A tryptophan in a surface loop of MsrB, a peptide methionine sulfoxide reductase from Pseudomonadota, marked the site covered by this series of 73-residue minibinders. Every structure and binding effect described here was predicted by computation, not measured.

Target sequence: MSILDYFRPNTPPDAEAGERPLRSESGFDLTPPDADERRRLEADLSAEERRVLLQHGTEAPFCGGLLGNKEDGVYCCRECGLPLFRAQTKFESGTGWPSFYAPIDEAHVLAVKDTSYGMVRVETRCARCDSHQGHVFPDGPPPTRLRYCINSVSLEFVADGEALRDPLGRADQTALLSGSI

Starting binder: PLAEDLRALFERLFGPDPDISLRVEGDTATVTADGETFRVPVFEAMHWLLGVKDTPGPREGLIRWLRRARENQ

Here is the predicted structure of the unmutated complex.
Amino acid sequence: MSILDYFRPNTPPDAEAGERPLRSESGFDLTPPDADERRRLEADLSAEERRVLLQHGTEAPFCGGLLGNKEDGVYCCRECGLPLFRAQTKFESGTGWPSFYAPIDEAHVLAVKDTSYGMVRVETRCARCDSHQGHVFPDGPPPTRLRYCINSVSLEFVADGEALRDPLGRADQTALLSGSI
Amino acid sequence: PLAEDLRALFERLFGPDPDISLRVEGDTATVTADGETFRVPVFEAMHWLLGVKDTPGPREGLIRWLRRARENQ
Repeated sequence: MSILDYFRPNTPPDAEAGERPLRSESGFDLTPPDADERRRLEADLSAEERRVLLQHGTEAPFCGGLLGNKEDGVYCCRECGLPLFRAQTKFESGTGWPSFYAPIDEAHVLAVKDTSYGMVRVETRCARCDSHQGHVFPDGPPPTRLRYCINSVSLEFVADGEALRDPLGRADQTALLSGSI
Repeated sequence: PLAEDLRALFERLFGPDPDISLRVEGDTATVTADGETFRVPVFEAMHWLLGVKDTPGPREGLIRWLRRARENQ
């Protein structure tokens, strides 16, 4: 099921919930953190990071630290470190939040249908740790025509040449170097 | 439907401000802010307002968003 199917009125909620791989085609281990790992990852979060990542909050528009970032690199889940977006897919949307037209690997994001307020929105979560990232919309630029509207607070930027944080010890840096090339 | 939801949310967020107003005709929202007039699709306005519905003081963000949306038209 494509992301666009979520915007049809009759699309079932959580249509992709039963299709999650444990290893992405780019080579990352997507196994969800266990309870001890989750507690450790969550203990590292600030109050604002908890409000957004764990409680589905939204950062104020035009205030996020990554909004204007134009450096080459990868945008990773702030909680578990999984790479989610490449700088090359980032674009200026004018909305006040970082915007990307594609994830680094489609298996690294989870789509969750949200039908509140009389309209359909699609929440974007980290596929590994389930943390809230933002929403995806069908009004983006080519080639995907998608706009992933993501909270800066939900992301950690790792510049080209820097090592991934890899807080779960899943060899994320090795996967990034071998799977993407 | 969507237009009525947009009017209600806009009124909740900006209703007391005499220099900000909304008019909806068909699928187009016309916002006047500080004497400037902006036209955006109703669904884009609703998407943006839902992103700020629980943040404090969204006035400056609204005007910045509308100016950038106009630049992209």

The binder's second helix laid W48 and V52 against that tryptophan, W97, and against target P61, with W48 also hydrogen bonding to the backbone of target T95. Binder L2, F43, M46, H47 and L50 surrounded target M119, while the third helix rested on target F62. Each candidate was made from the template, meaning the best design up to that point, and compared with it.

T55K/R68S was computed to be unfavorable. Binder T55, in a loop, had only grazed target T58 and A60, whereas R68 on the third helix had lain against target F62 and G94. The candidate could not be placed reliably on the target, and the effects of the two mutations could not be separated.

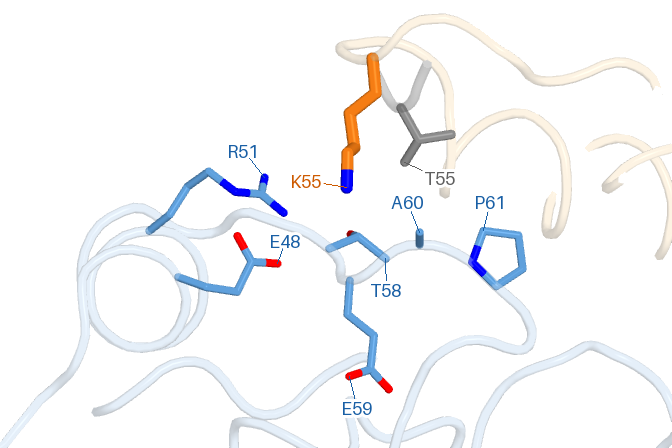
T55K beside target T58, A60 and P61, with the old side chain in gray, the new one in orange and target residues in blue. The close-ups each come from a single predicted structure, whose polar contacts are dashed; the discussion ignores those that don't recur across predictions.

With T55P alone, predicted binding was weaker. The threonine's faint contacts with target T58 and A60 did little to explain this, and the variant had no dependable pose. Proline restricts the backbone and may have distorted the loop.

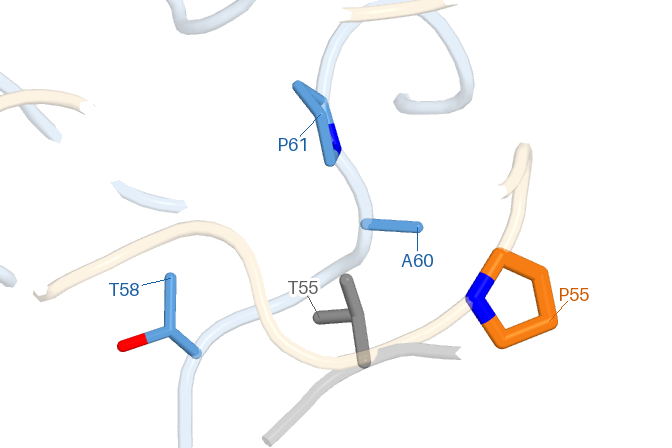
T55P, overlaid on the template's pose, near target T58, A60 and P61.

G61A sent computed binding up sharply. The glycine, in the binder's third helix, had hardly reached target F62, but alanine settled against its ring. The added methyl probably filled a small hydrophobic gap, and may also have steadied the helix. This candidate became the template.

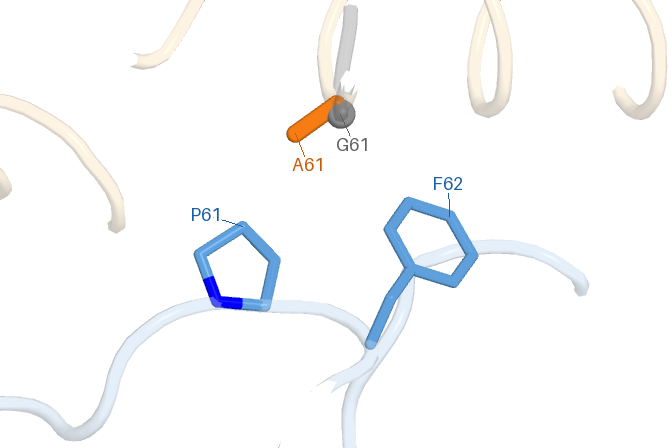
Binder mutation G61A next to target P61 and F62.

Predicted binding was much weaker for M46L/H47R. Both original residues, on the second helix, had leaned on target M119, and H47 had also met target F137. No reliable pose emerged. A branched leucine or a long, charged arginine could each have disturbed the fit around the target methionine.

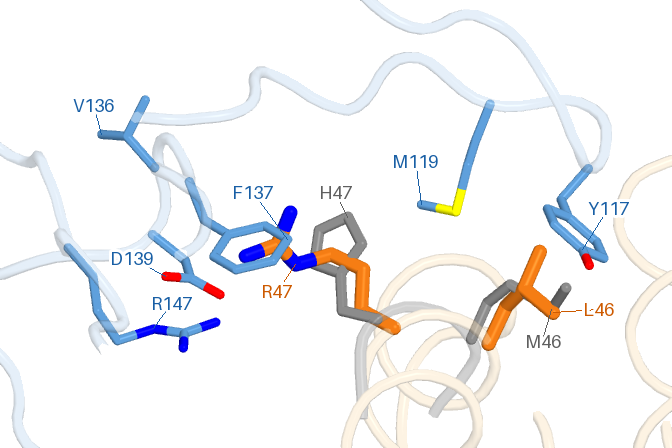
M46L/H47R, overlaid on the template's pose, with target Y117, M119, F137 and D139.

D5I/T55V was computed to be favorable, and both mutations were carried forward. On the first helix, aspartate had only brushed target Y117 and G118, while isoleucine lay against Y117. In the loop, valine kept the contact that threonine made with target A60 in the template and added target P61. Both mutations put a nonpolar side chain against nonpolar surface, so either could have supplied the gain.

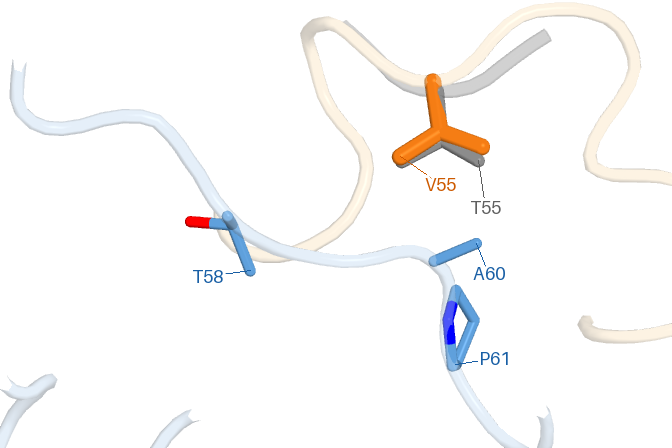
T55V alongside target T58, A60 and P61.

Computed binding went down steeply with L50S. This second-helix leucine had spanned target Y117 and R121, and the serine variant could not be positioned with confidence. A small polar side chain presumably could not replace the leucine's hydrophobic surface.

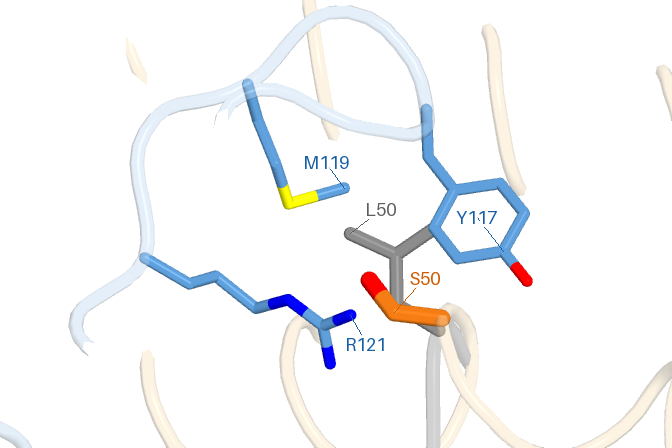
L50S among target Y117, M119 and R121.

E44Q/R68Y gave stronger predicted binding and became the template. Binder R68 had contacted target F62 and G94, whereas the tyrosine lay along target E92, S93 and G94 and hydrogen bonded to the E92 backbone. Nearby, binder A61 gained contact with target P61, and binder W65 moved from target F62 to T95. On the second helix, position 44 went from no steady contact to a glancing one with target D139. The contacts suggested that the tyrosine mattered more, but neither mutation was tried alone.

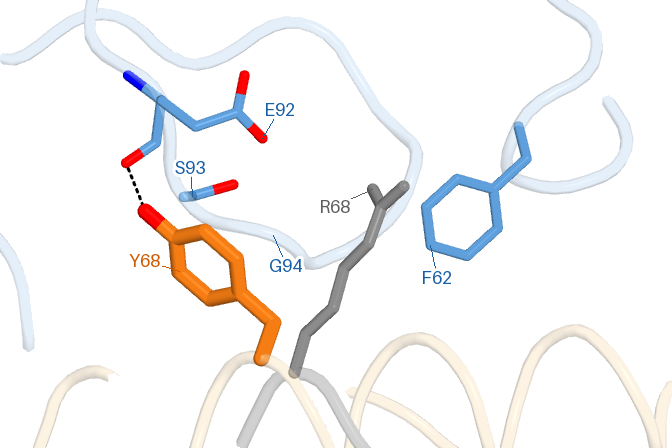
R68Y with target F62, E92, S93 and G94.

The pair I5L/F43W was computed to be strongly unfavorable. Binder I5 only skimmed target Y117 and G118 in this template, and leucine did the same. On the second helix, phenylalanine had rested on target M119, but tryptophan met target D139 instead, and binder Y68 no longer lay against target E92. Trading a methionine contact for a charged neighbor was a plausible cost, though I5L may have contributed.

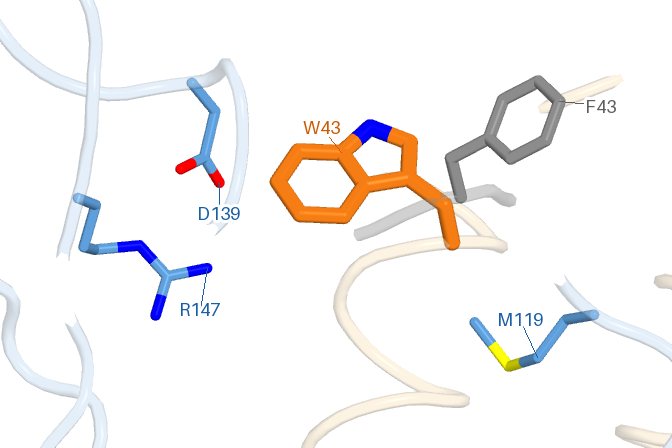
F43W near target M119, D139 and R147.

F43S/H47D made predicted binding far weaker. Serine scarcely reached target M119, which the phenylalanine had covered. Aspartate kept the histidine's contact with target F137, but lost M119 and brought a negative charge close to target D139. Poorer packing and charge repulsion probably both played a part.

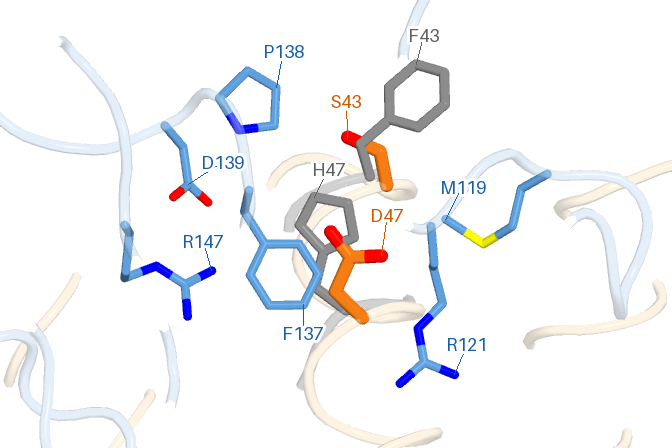
F43S/H47D facing target M119, F137 and D139.

For H47V/G51S, computed binding dropped a long way. Valine retained target F137 but gave up the histidine's contact with target M119. One helical turn along, serine pressed on target W97, where glycine had lightly touched T58 and W97. Binder L50 also gained contact with target M119. The loss at position 47 or crowding at position 51 may have outweighed these additions.

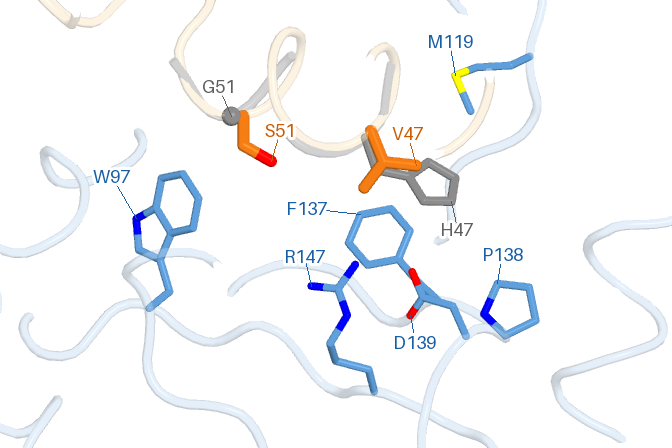
H47V/G51S with target W97, M119 and F137.

L50V was computed to be highly unfavorable. The shorter side chain still reached target Y117 but no longer R121. Across the interface, binder Y68 lost both its hydrogen bond and its packing with target E92, while binder W65 regained target F62. Taken with L50S, this suggested that position 50 needed leucine's reach as well as its hydrophobicity.

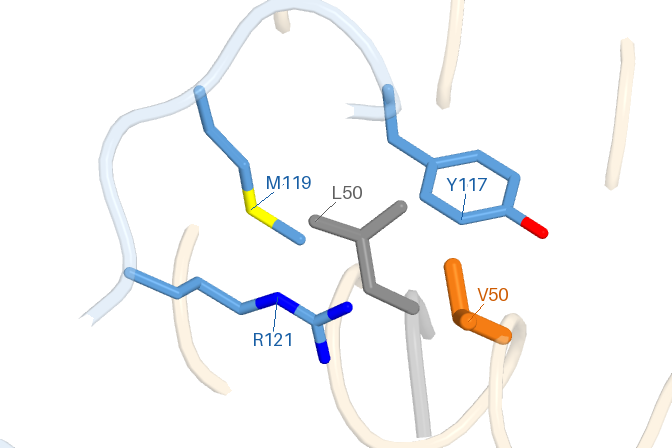
L50V beside target Y117, M119 and R121.

With H47E/Y68A, predicted binding was much weaker, and no trustworthy pose was found. Alanine removed the ring and hydroxyl of the tyrosine that had engaged the target loop from E92 to G94. Glutamate replaced the histidine on target M119 and F137, and might have been repelled by target D139. Either mutation could have accounted for the result.

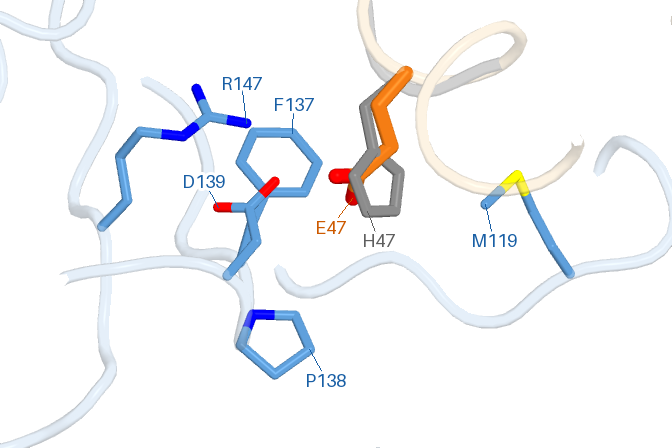
H47E, overlaid on the template's pose, near target M119, F137 and D139.

L50I/G51D drove computed binding far down. Isoleucine kept the leucine's contacts with target Y117 and R121 and added M119. Where glycine had made only slight contact, aspartate sat against target W97 and formed a salt bridge with target R121. Binder H47 also gained packing and a hydrogen bond with that arginine, and binder F43 reached target F137. These richer contacts did not explain the outcome. Burying a carboxylate, or placing aspartate and a beta-branched residue in a helix, may have carried a hidden cost.

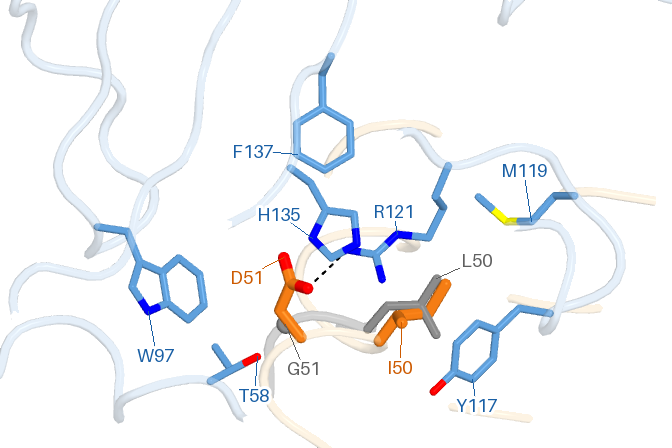
L50I/G51D among target W97, Y117, M119 and R121.

The candidate I5T/R64Y was computed to be very unfavorable. Binder I5 had been at the fringe of target Y117 and G118, and R64 on the third helix had lain against target F62. Without a reliable pose the cause stayed unclear, although a rigid tyrosine might have fitted that spot less well than a flexible arginine.

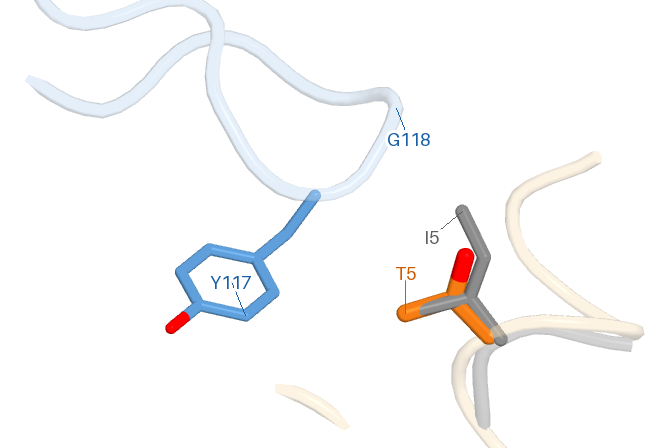
I5T, overlaid on the template's pose, by target Y117 and G118.

V52F left predicted binding far weaker. The valine, on the second helix, had nestled against target P61 and W97, and the variant could not be confidently placed. A phenyl ring was probably too large for that space.

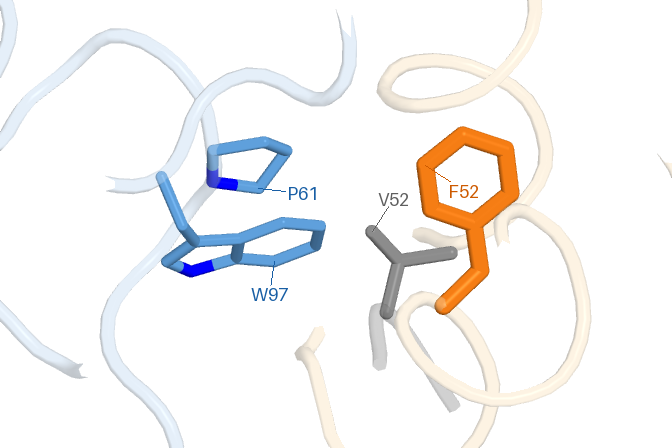
V52F next to target P61 and W97.

The best design overall carried D5I/E44Q/T55V/G61A/R68Y. Its predicted binding was much stronger than that of the starting binder, and its interface was modelled with confidence.

Final binder: PLAEILRALFERLFGPDPDISLRVEGDTATVTADGETFRVPVFQAMHWLLGVKDVPGPREALIRWLRYARENQ

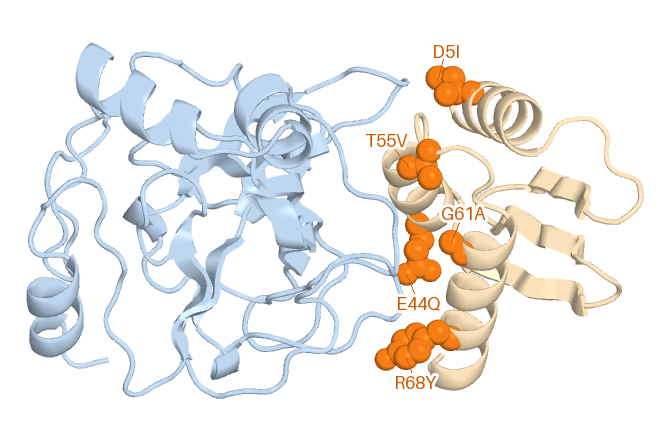
The whole final complex, with the target in pale blue, the binder in pale orange and side chains that differ from the start as orange spheres.

The predictions favored a closely fitted, largely hydrophobic second helix at the center of the interface. Binder F43, M46 and H47, joined by L2 from the first helix, enclosed target M119, with H47 also meeting target F137. Leucine at position 50 spanned target Y117 and R121. On the other side, binder W48, which was never varied, and a compact V52 covered target P61 and W97. Glycine remained at position 51, although its replacements were only tried alongside other mutations.

Around this core, the predictions favored alanine at binder position 61 against target P61 and F62, the only gain traced to a single mutation. As parts of pairs, they also favored nonpolar residues at positions 5 and 55, and a tyrosine at 68 able to hydrogen bond to the target E92 backbone. They argued against shortening L50, a bulky ring at 52 and proline at 55. Every candidate that replaced F43 or H47 also fared much worse, including those with an acidic residue at 47, near target D139, though each carried a second mutation.